Nanobody variants against a biotin-requiring enzyme

The target was a biotin-requiring enzyme from Eubacteriales, or possibly one domain of it. Its site was a stretch of beta strand and the neighboring loops, mixing exposed hydrophobic side chains with acidic ones.

Target sequence: MSAEATMMKAEYPGKILDIMVHEGDSITAGQPVVLLEVMKMENELLAPAGGVVEKIHVEKNNSVGAGDVLLTIR

Starting nanobody: EVQLLESGGGEVQPGGSLRLSCAASGFTFSSAAMSWYRQAPGKQREWVSTIPSPVMRNYAESVKGRFTISRDNAKNTLYLQMSSLRAEDTAVYYCAKAKNDDDVFGQGEEDMDYWGQGTLVTVKP

Folding the sequences together gives this model.
């Protein structure tokens, strides 16, 4: 396996409604990890890869722009 | 030519489960936003759930917690896993493909450019 971490980025601007994981958690690909409000609709954001949550770059109620890093997964 | 072919409908008792499938062809499935809609007898077609991108999904409030939308890009297939079914879930369920350049997050039928013919789900009283 490569040493590269996966950075999960927002695809759309929105508001963080919930962060469903904590740093150090083991997660699987496709697991819902963040709830993001986009255009007044709640969206589950799904982990793009399995691994361990290394860092959470956002907090509940933050606004994010497209391309902003949400999580780092190792 | 774009084709969407739903399957998996049938009769089920209340509290039961069904998985609907939608086989897709004629477009780049992995990059398309895909939705499920349903139409109960005598009612307008209503939105159920959308996958706007490979890592996002959303649901109508009436199905949240009971239905799960998913996709398998290797098989070009969209799924709707339905559980805890109720009489009000009885409807023809339609698979729909969003227009290529749209930011689609649910509810607008006008954002869809192709529809399947539907599969009937009947939840017995």
């Amino acid at each position: 396996m490569s040493a590269e971490a996966t950075m999960m980025k927002a695809e759309y601007p929105g508001k963080i409604l919930d962060i469903m994981v904590h740093e150090g958690d083991s997660i699987t690909a496709g697991q819902p990890v963040v709830l993001l409000e986009v255009m007044k609709m709640e969206n589950e954001l799904l982990a793009p890869a399995g691994g361990v949550v290394e860092k959470i770059h956002v907090e509940k109620n933050n606004s994010v722009g497209a391309g902003d890093v949400l999580l780092t997964i190792r | 030519e774009v084709q969407l072919l739903e399957s998996g409908g049938g009769e089920v008792q209340p509290g039961g489960s069904l998985r609907l499938s939608c086989a897709a062809s004629g477009f780049t499935f992995s990059s398309a936003a895909m939705s499920w809609y349903r139409q109960a007898p005598g009612k307008q077609r209503e939105w159920v759930s959308t996958i706007p991108s490979p890592v996002m999904r959303n649901y109508a409030e009436s199905v949240k917690g009971r239905f799960t939308i998913s996709r398998d890009n290797a098989k070009n297939t969209l799924y709707l896993q339905m559980s805890s079914l109720r009489a009000e879930d009885t409807a023809v369920y339609y698979c729909a493909k969003a227009k290529n350049d749209d930011d689609v997050f649910g509810q607008g039928e006008e954002d869809m450019d192709y529809w399947g013919q539907g599969t009937l789900v009947t939840v017995k009283p």

Numbering is sequential along each chain and follows no antibody scheme. All structures, and all verdicts on binding, were computed rather than measured.

In the starting model, the binder's CDR2 lay along the target strand, with V55 and R57 making backbone hydrogen bonds to target L46 and E44. Binder F105, in CDR3, sat among target Y12, V38, M39, M41 and N43. From the framework, W47 met target M41, and K64 formed a salt bridge with target E42.

The first candidate, S53G/V104P, was predicted to leave the binder less able to bind the target. Glycine removed the CDR2 hydroxyl and its hydrogen bond to target E11, while the CDR3 proline only grazed target Y12. The lost bond is a plausible cause, though the mutations were not tested separately.

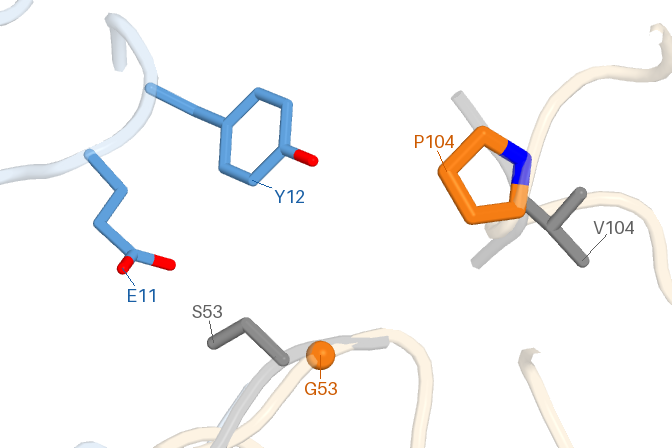
S53G/V104P beside target E11 and Y12, with old side chains in gray, new ones in orange and target residues in blue. Dashes in these pictures mark polar contacts in a single prediction; some don't hold up in repeat predictions, and the text doesn't count them.

P54E on the binder moved predicted binding up, and it became the running best. Both residues merely brushed target L46 from CDR2. Nearby, binder V55 gained contact with target P48, and binder V104 took over from F105 against target Y12. Removing proline's backbone constraint may have let the loop settle better.

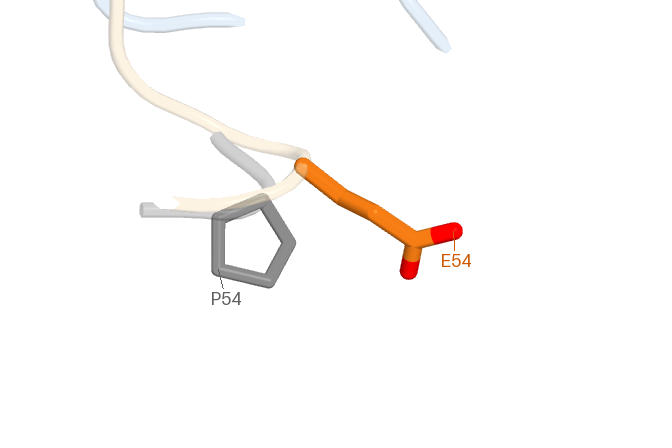
P54E, with no target residue close enough to be drawn.

When M56W/Y59H was introduced in CDR2, the modelled complex was weaker than the running best. Tryptophan reached target E11 and hydrogen-bonded to N43, but gave up methionine's contact with target L45, and binder S53 lost its bond to E11. Binder position 59 stayed at the fringe of target E44. The bulky indole may have displaced its neighbors.

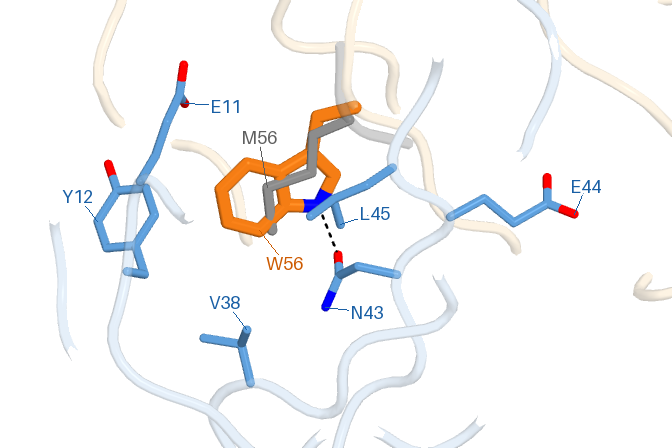
M56W among target E11, Y12, V38, N43 and L45.

The D101P/D102M candidate was expected to bind more tightly than the running best, and both mutations were carried forward. These CDR3 aspartates had made little contact, whereas P101 formed a backbone hydrogen bond to target Y12 and M102 rested against it. Binder F105 returned to Y12 in place of V104 and left target M41. Nonpolar side chains probably suit that aromatic ring better than carboxylates, but neither mutation can take the credit alone.

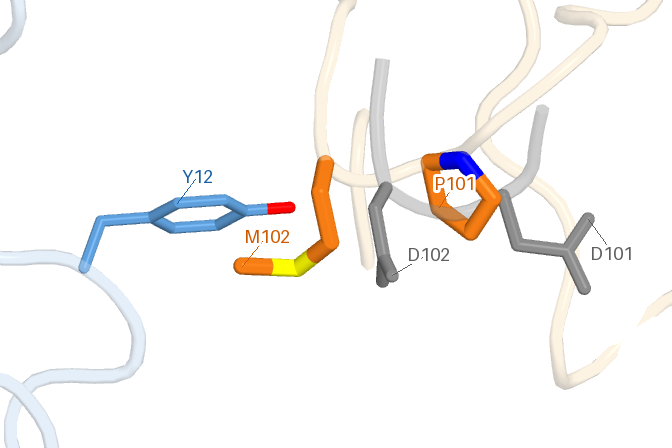
D101P/D102M next to target Y12.

The M56F variant was predicted to make the binder less able to hold the target. Phenylalanine kept methionine's contacts with target Y12, N43 and L45 and added L36, but binder P101 lost its hydrogen bond to Y12. Together with the tryptophan candidate, this suggests that a flexible chain fits here better than a rigid ring.

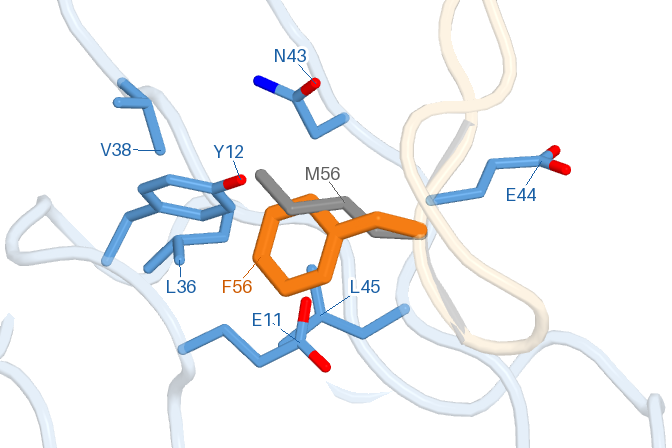
M56F among target Y12, L36, N43 and L45.

S53M/R57H sent predicted binding far below the running best. The candidate could not be placed reliably, so its contacts are unknown. Binder S53 had hydrogen-bonded to target E11, while R57 had formed a salt bridge with target E44 and leaned on L46. Methionine lacks the hydroxyl, and histidine is shorter than arginine and mostly neutral, so either could have hurt.

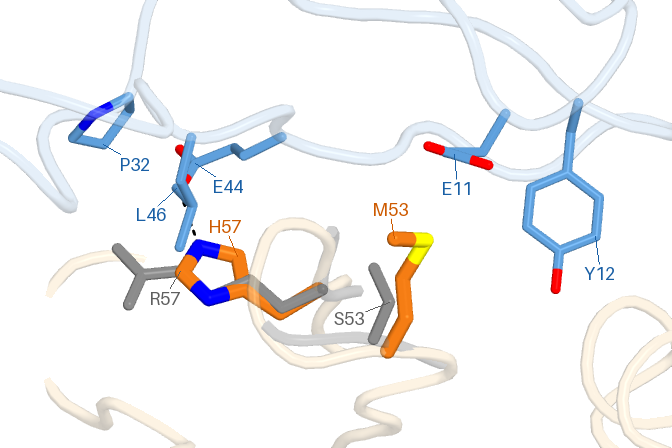
S53M/R57H with target E11, E44 and L46.

With P52G in CDR2, the computed complex was weaker. Proline had lain against target Y12, and glycine made no lasting contact. Binder S53 lost its bond to target E11, and although binder M102 took over the backbone bond to Y12 from P101, it stopped packing there. The proline likely both supplied a nonpolar surface and held the loop in shape.

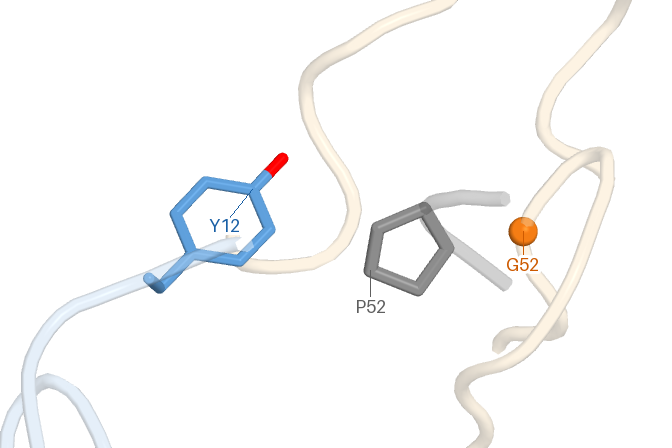
P52G next to target Y12.

Taken alone, A98V was expected to bind more tightly than the running best, and it was kept. Neither residue made steady contact with the target from this position at the base of CDR3. Binder V104 moved onto target Y12, while P101's hydrogen bond and M102's packing there disappeared. The contacts don't explain the gain, though valine may have supported the loop from within.

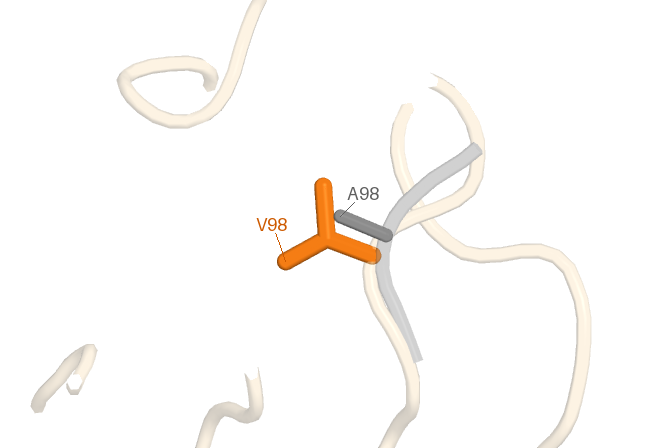
A98V, with no target residue near enough to be drawn.

The Q107F candidate was predicted to leave the binder less able to bind. In CDR3, glutamine had only skimmed target M41, whereas phenylalanine pressed against it, and binder P101 regained its bond to target Y12. Both changes look favorable, so the contacts leave this loss unexplained.

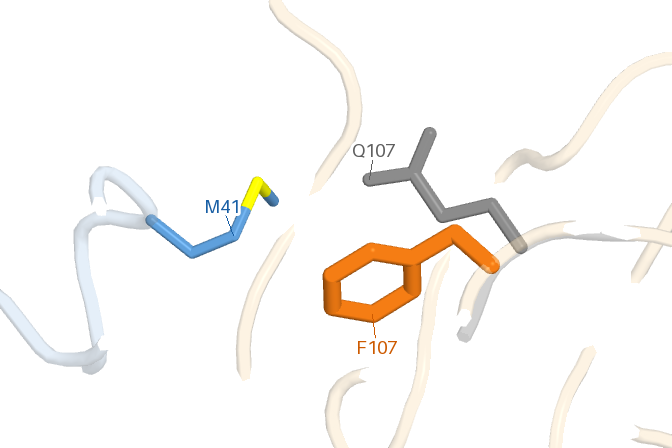
Q107F beside target M41.

V104L on the binder brought computed binding down from the running best. Valine had rested on target Y12, but leucine found no steady partner. Its longer, differently branched side chain may have been awkward to accommodate in this part of CDR3.

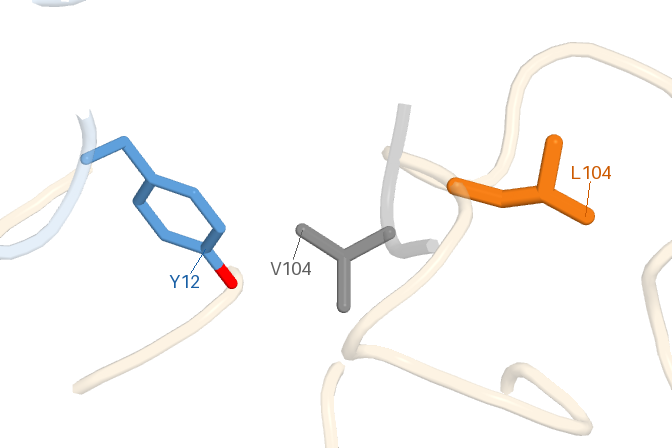
V104L near target Y12.

When R57N/N58D was introduced, the predicted complex was far weaker, with no dependable placement of the binder. Asparagine cannot reproduce R57's salt bridge to target E44. Binder N58 had sat against target M41 and hydrogen-bonded to N43, and aspartate would put a negative charge there, near target E42 and E44. Repulsion from this acidic strand is a reasonable inference.

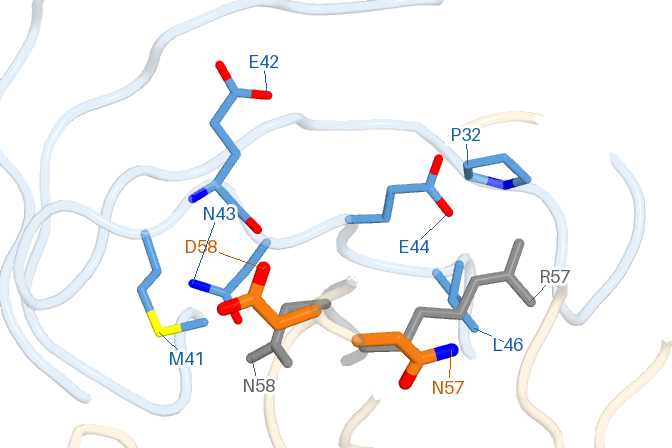
R57N/N58D laid onto the earlier design's pose, with target M41, E42, N43, E44 and L46.

On its own, V104N was expected to bind about as tightly as the running best, which stayed unchanged. Asparagine left target Y12 and lightly touched M39, while binder M102 moved back against Y12. That exchange may have compensated for the missing valine.

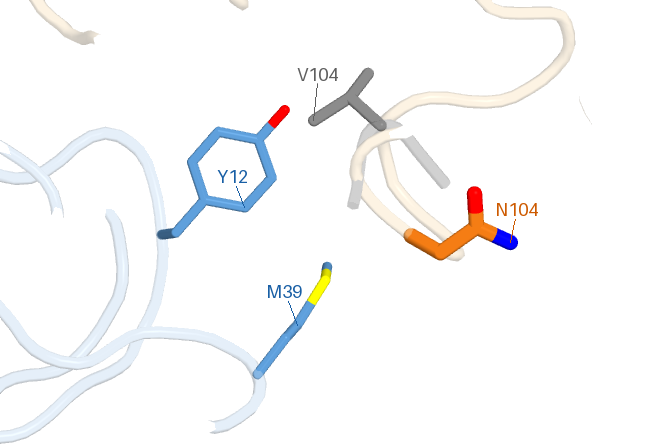
V104N with target Y12 and M39.

The E54Y variant was predicted to be less able to bind the target. Like glutamate, tyrosine only grazed target L46, and it also brushed P48, while binder V55 lost contact with target E11. The ring apparently gained too little to make up for disturbing its neighbor.

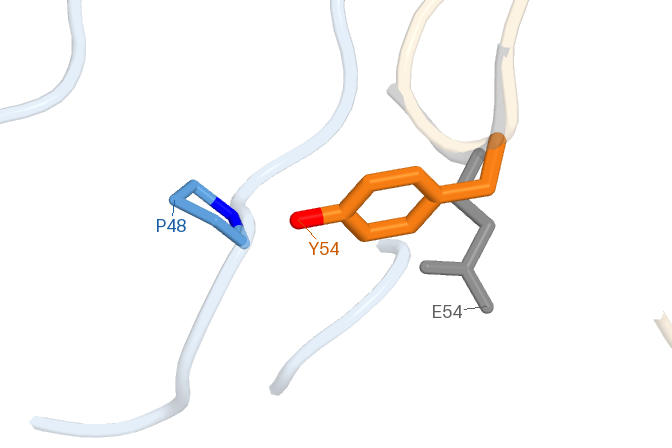
E54Y near target P48.

N58L/F105R took predicted binding far down, and no trustworthy arrangement of the complex emerged. Leucine cannot make N58's side-chain hydrogen bond to target N43. Arginine would bring a charge into the largely nonpolar patch of target Y12, V38, M39 and M41 that had held the phenylalanine. Either mismatch could account for the drop.

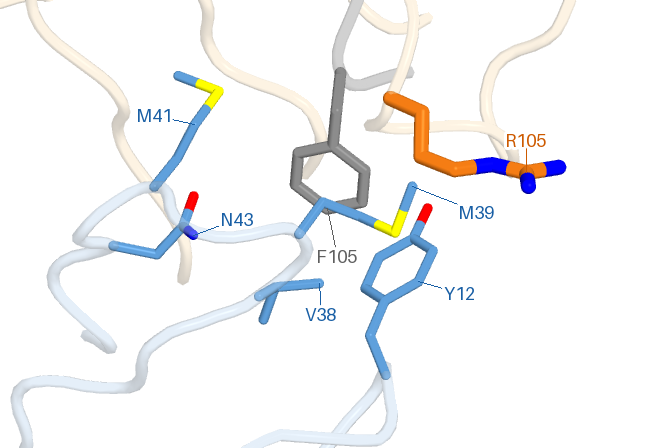
F105R laid onto the earlier design's pose, among target Y12, V38, M39, M41 and N43.

With N58D/V104Y, the modelled complex was far weaker, and too uncertain for its contacts to be read. The candidate replaced the neutral amide facing target N43 with an acid, and the valine against target Y12 with a large ring. Both candidates containing N58D fared very poorly, which casts suspicion on it without isolating it.

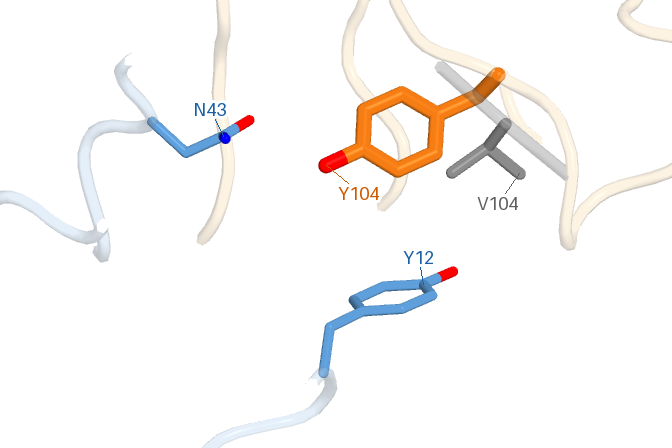
V104Y laid onto the earlier design's pose, with target Y12 and N43.

The N58S/F105W candidate was expected to bind far less tightly than the running best. Serine still touched target N43 but lost the hydrogen bond to it and the contact with M41. Tryptophan kept phenylalanine's partners, and binder P101 regained its bond to target Y12. The visible losses point to position 58, although a poor fit of the larger ring cannot be excluded.

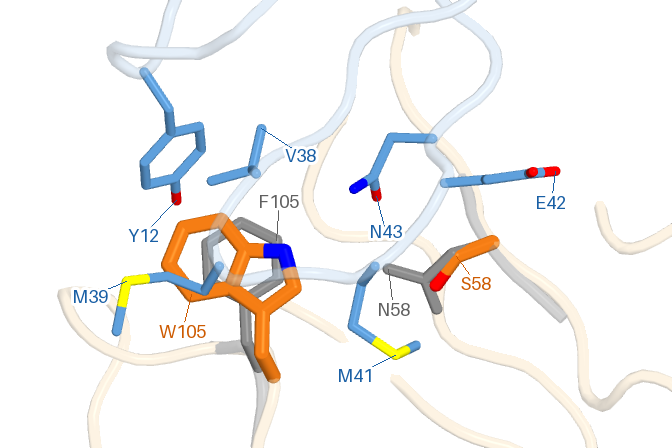
N58S/F105W among target Y12, V38, M39, M41 and N43.

The V55L/R57Y variant was predicted to leave the binder far less able to bind, and its position on the target was unresolved. The original residues had paired their backbones with target L46 and E44, with V55 also nestled against target E11 and P48. Tyrosine forfeits the salt bridge to E44, and leucine lacks the beta branching that favors an extended backbone, so both may have undermined the pairing.

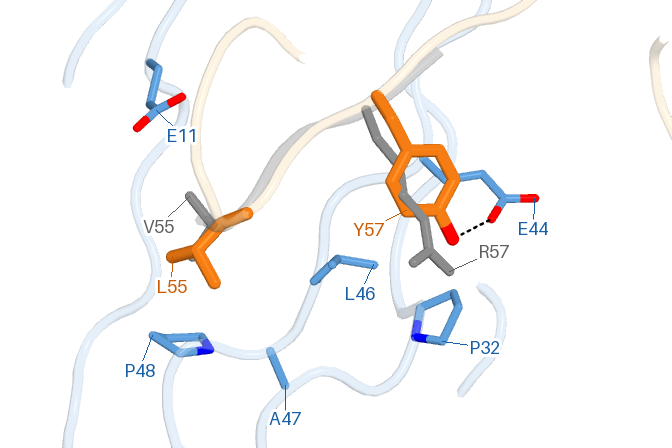
V55L/R57Y with target E11, E44, L46 and P48.

V104G on the binder left computed binding level with the running best, and it was not adopted. Glycine gave up target Y12 for a faint contact with M39, and binder V55 shifted its packing from target E11 to L46. Binder M102 again covered Y12, as it had with asparagine but not with leucine, which may explain why those three candidates fared as they did.

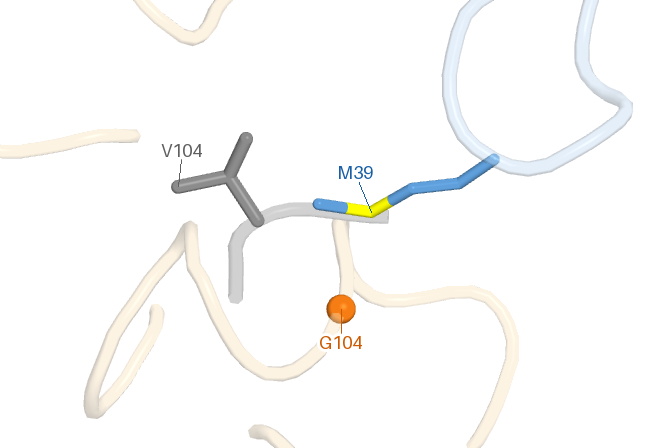
V104G near target M39, with the old binder laid onto the new pose.

When Q107V was introduced, the predicted complex was essentially no different in strength, so glutamine stayed. Both side chains only skimmed target M41, suggesting that the amide contributed little.

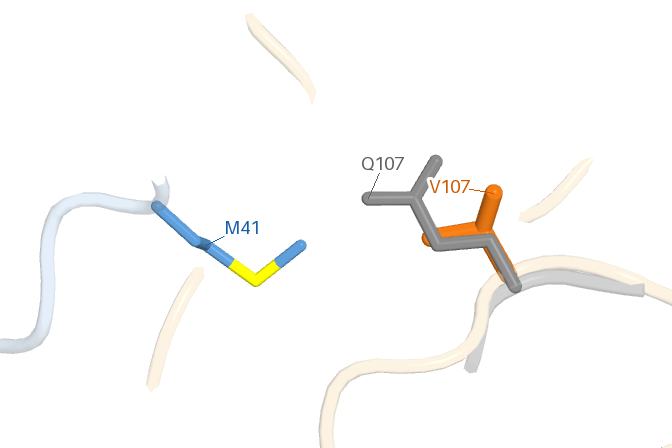
Q107V beside target M41.

The best design overall carried P54E/A98V/D101P/D102M. It was predicted to bind far better than the start, and its interface was modelled with confidence.

Final sequence: EVQLLESGGGEVQPGGSLRLSCAASGFTFSSAAMSWYRQAPGKQREWVSTIPSEVMRNYAESVKGRFTISRDNAKNTLYLQMSSLRAEDTAVYYCAKVKNPMDVFGQGEEDMDYWGQGTLVTVKP

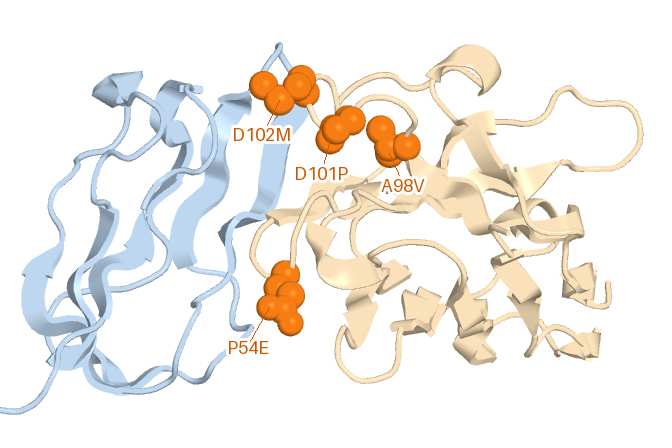
The whole final complex, with the target in pale blue, the binder in pale orange and the side chains that differ from the start as orange spheres.

For this target, the predictions favored a CDR2 that pairs with the exposed strand through the backbones of binder V55 and R57. Around that pairing they favored proline at 52 against target Y12, a small hydrogen-bond donor at 53 for target E11, flexible methionine at 56, a long positive side chain at 57 for target E44, and a neutral amide at 58 for target N43. The evidence for 53, 55, 57, 58 and 105 came only from paired mutations. Binder F105 covered the hydrophobic patch, while framework W47 and K64 kept their contacts but were never varied.

The predicted gains came from the edges of that core: glutamate at binder position 54, valine at 98, and proline with methionine in place of the aspartates at 101 and 102. Positions 104 and 107 tolerated some small replacements, but not leucine and phenylalanine, respectively. The predictions argued against glycine at 52, aromatic rings at 54 or 56, loss of the positive charge at 57, any tested replacement of N58, and a charge at 105.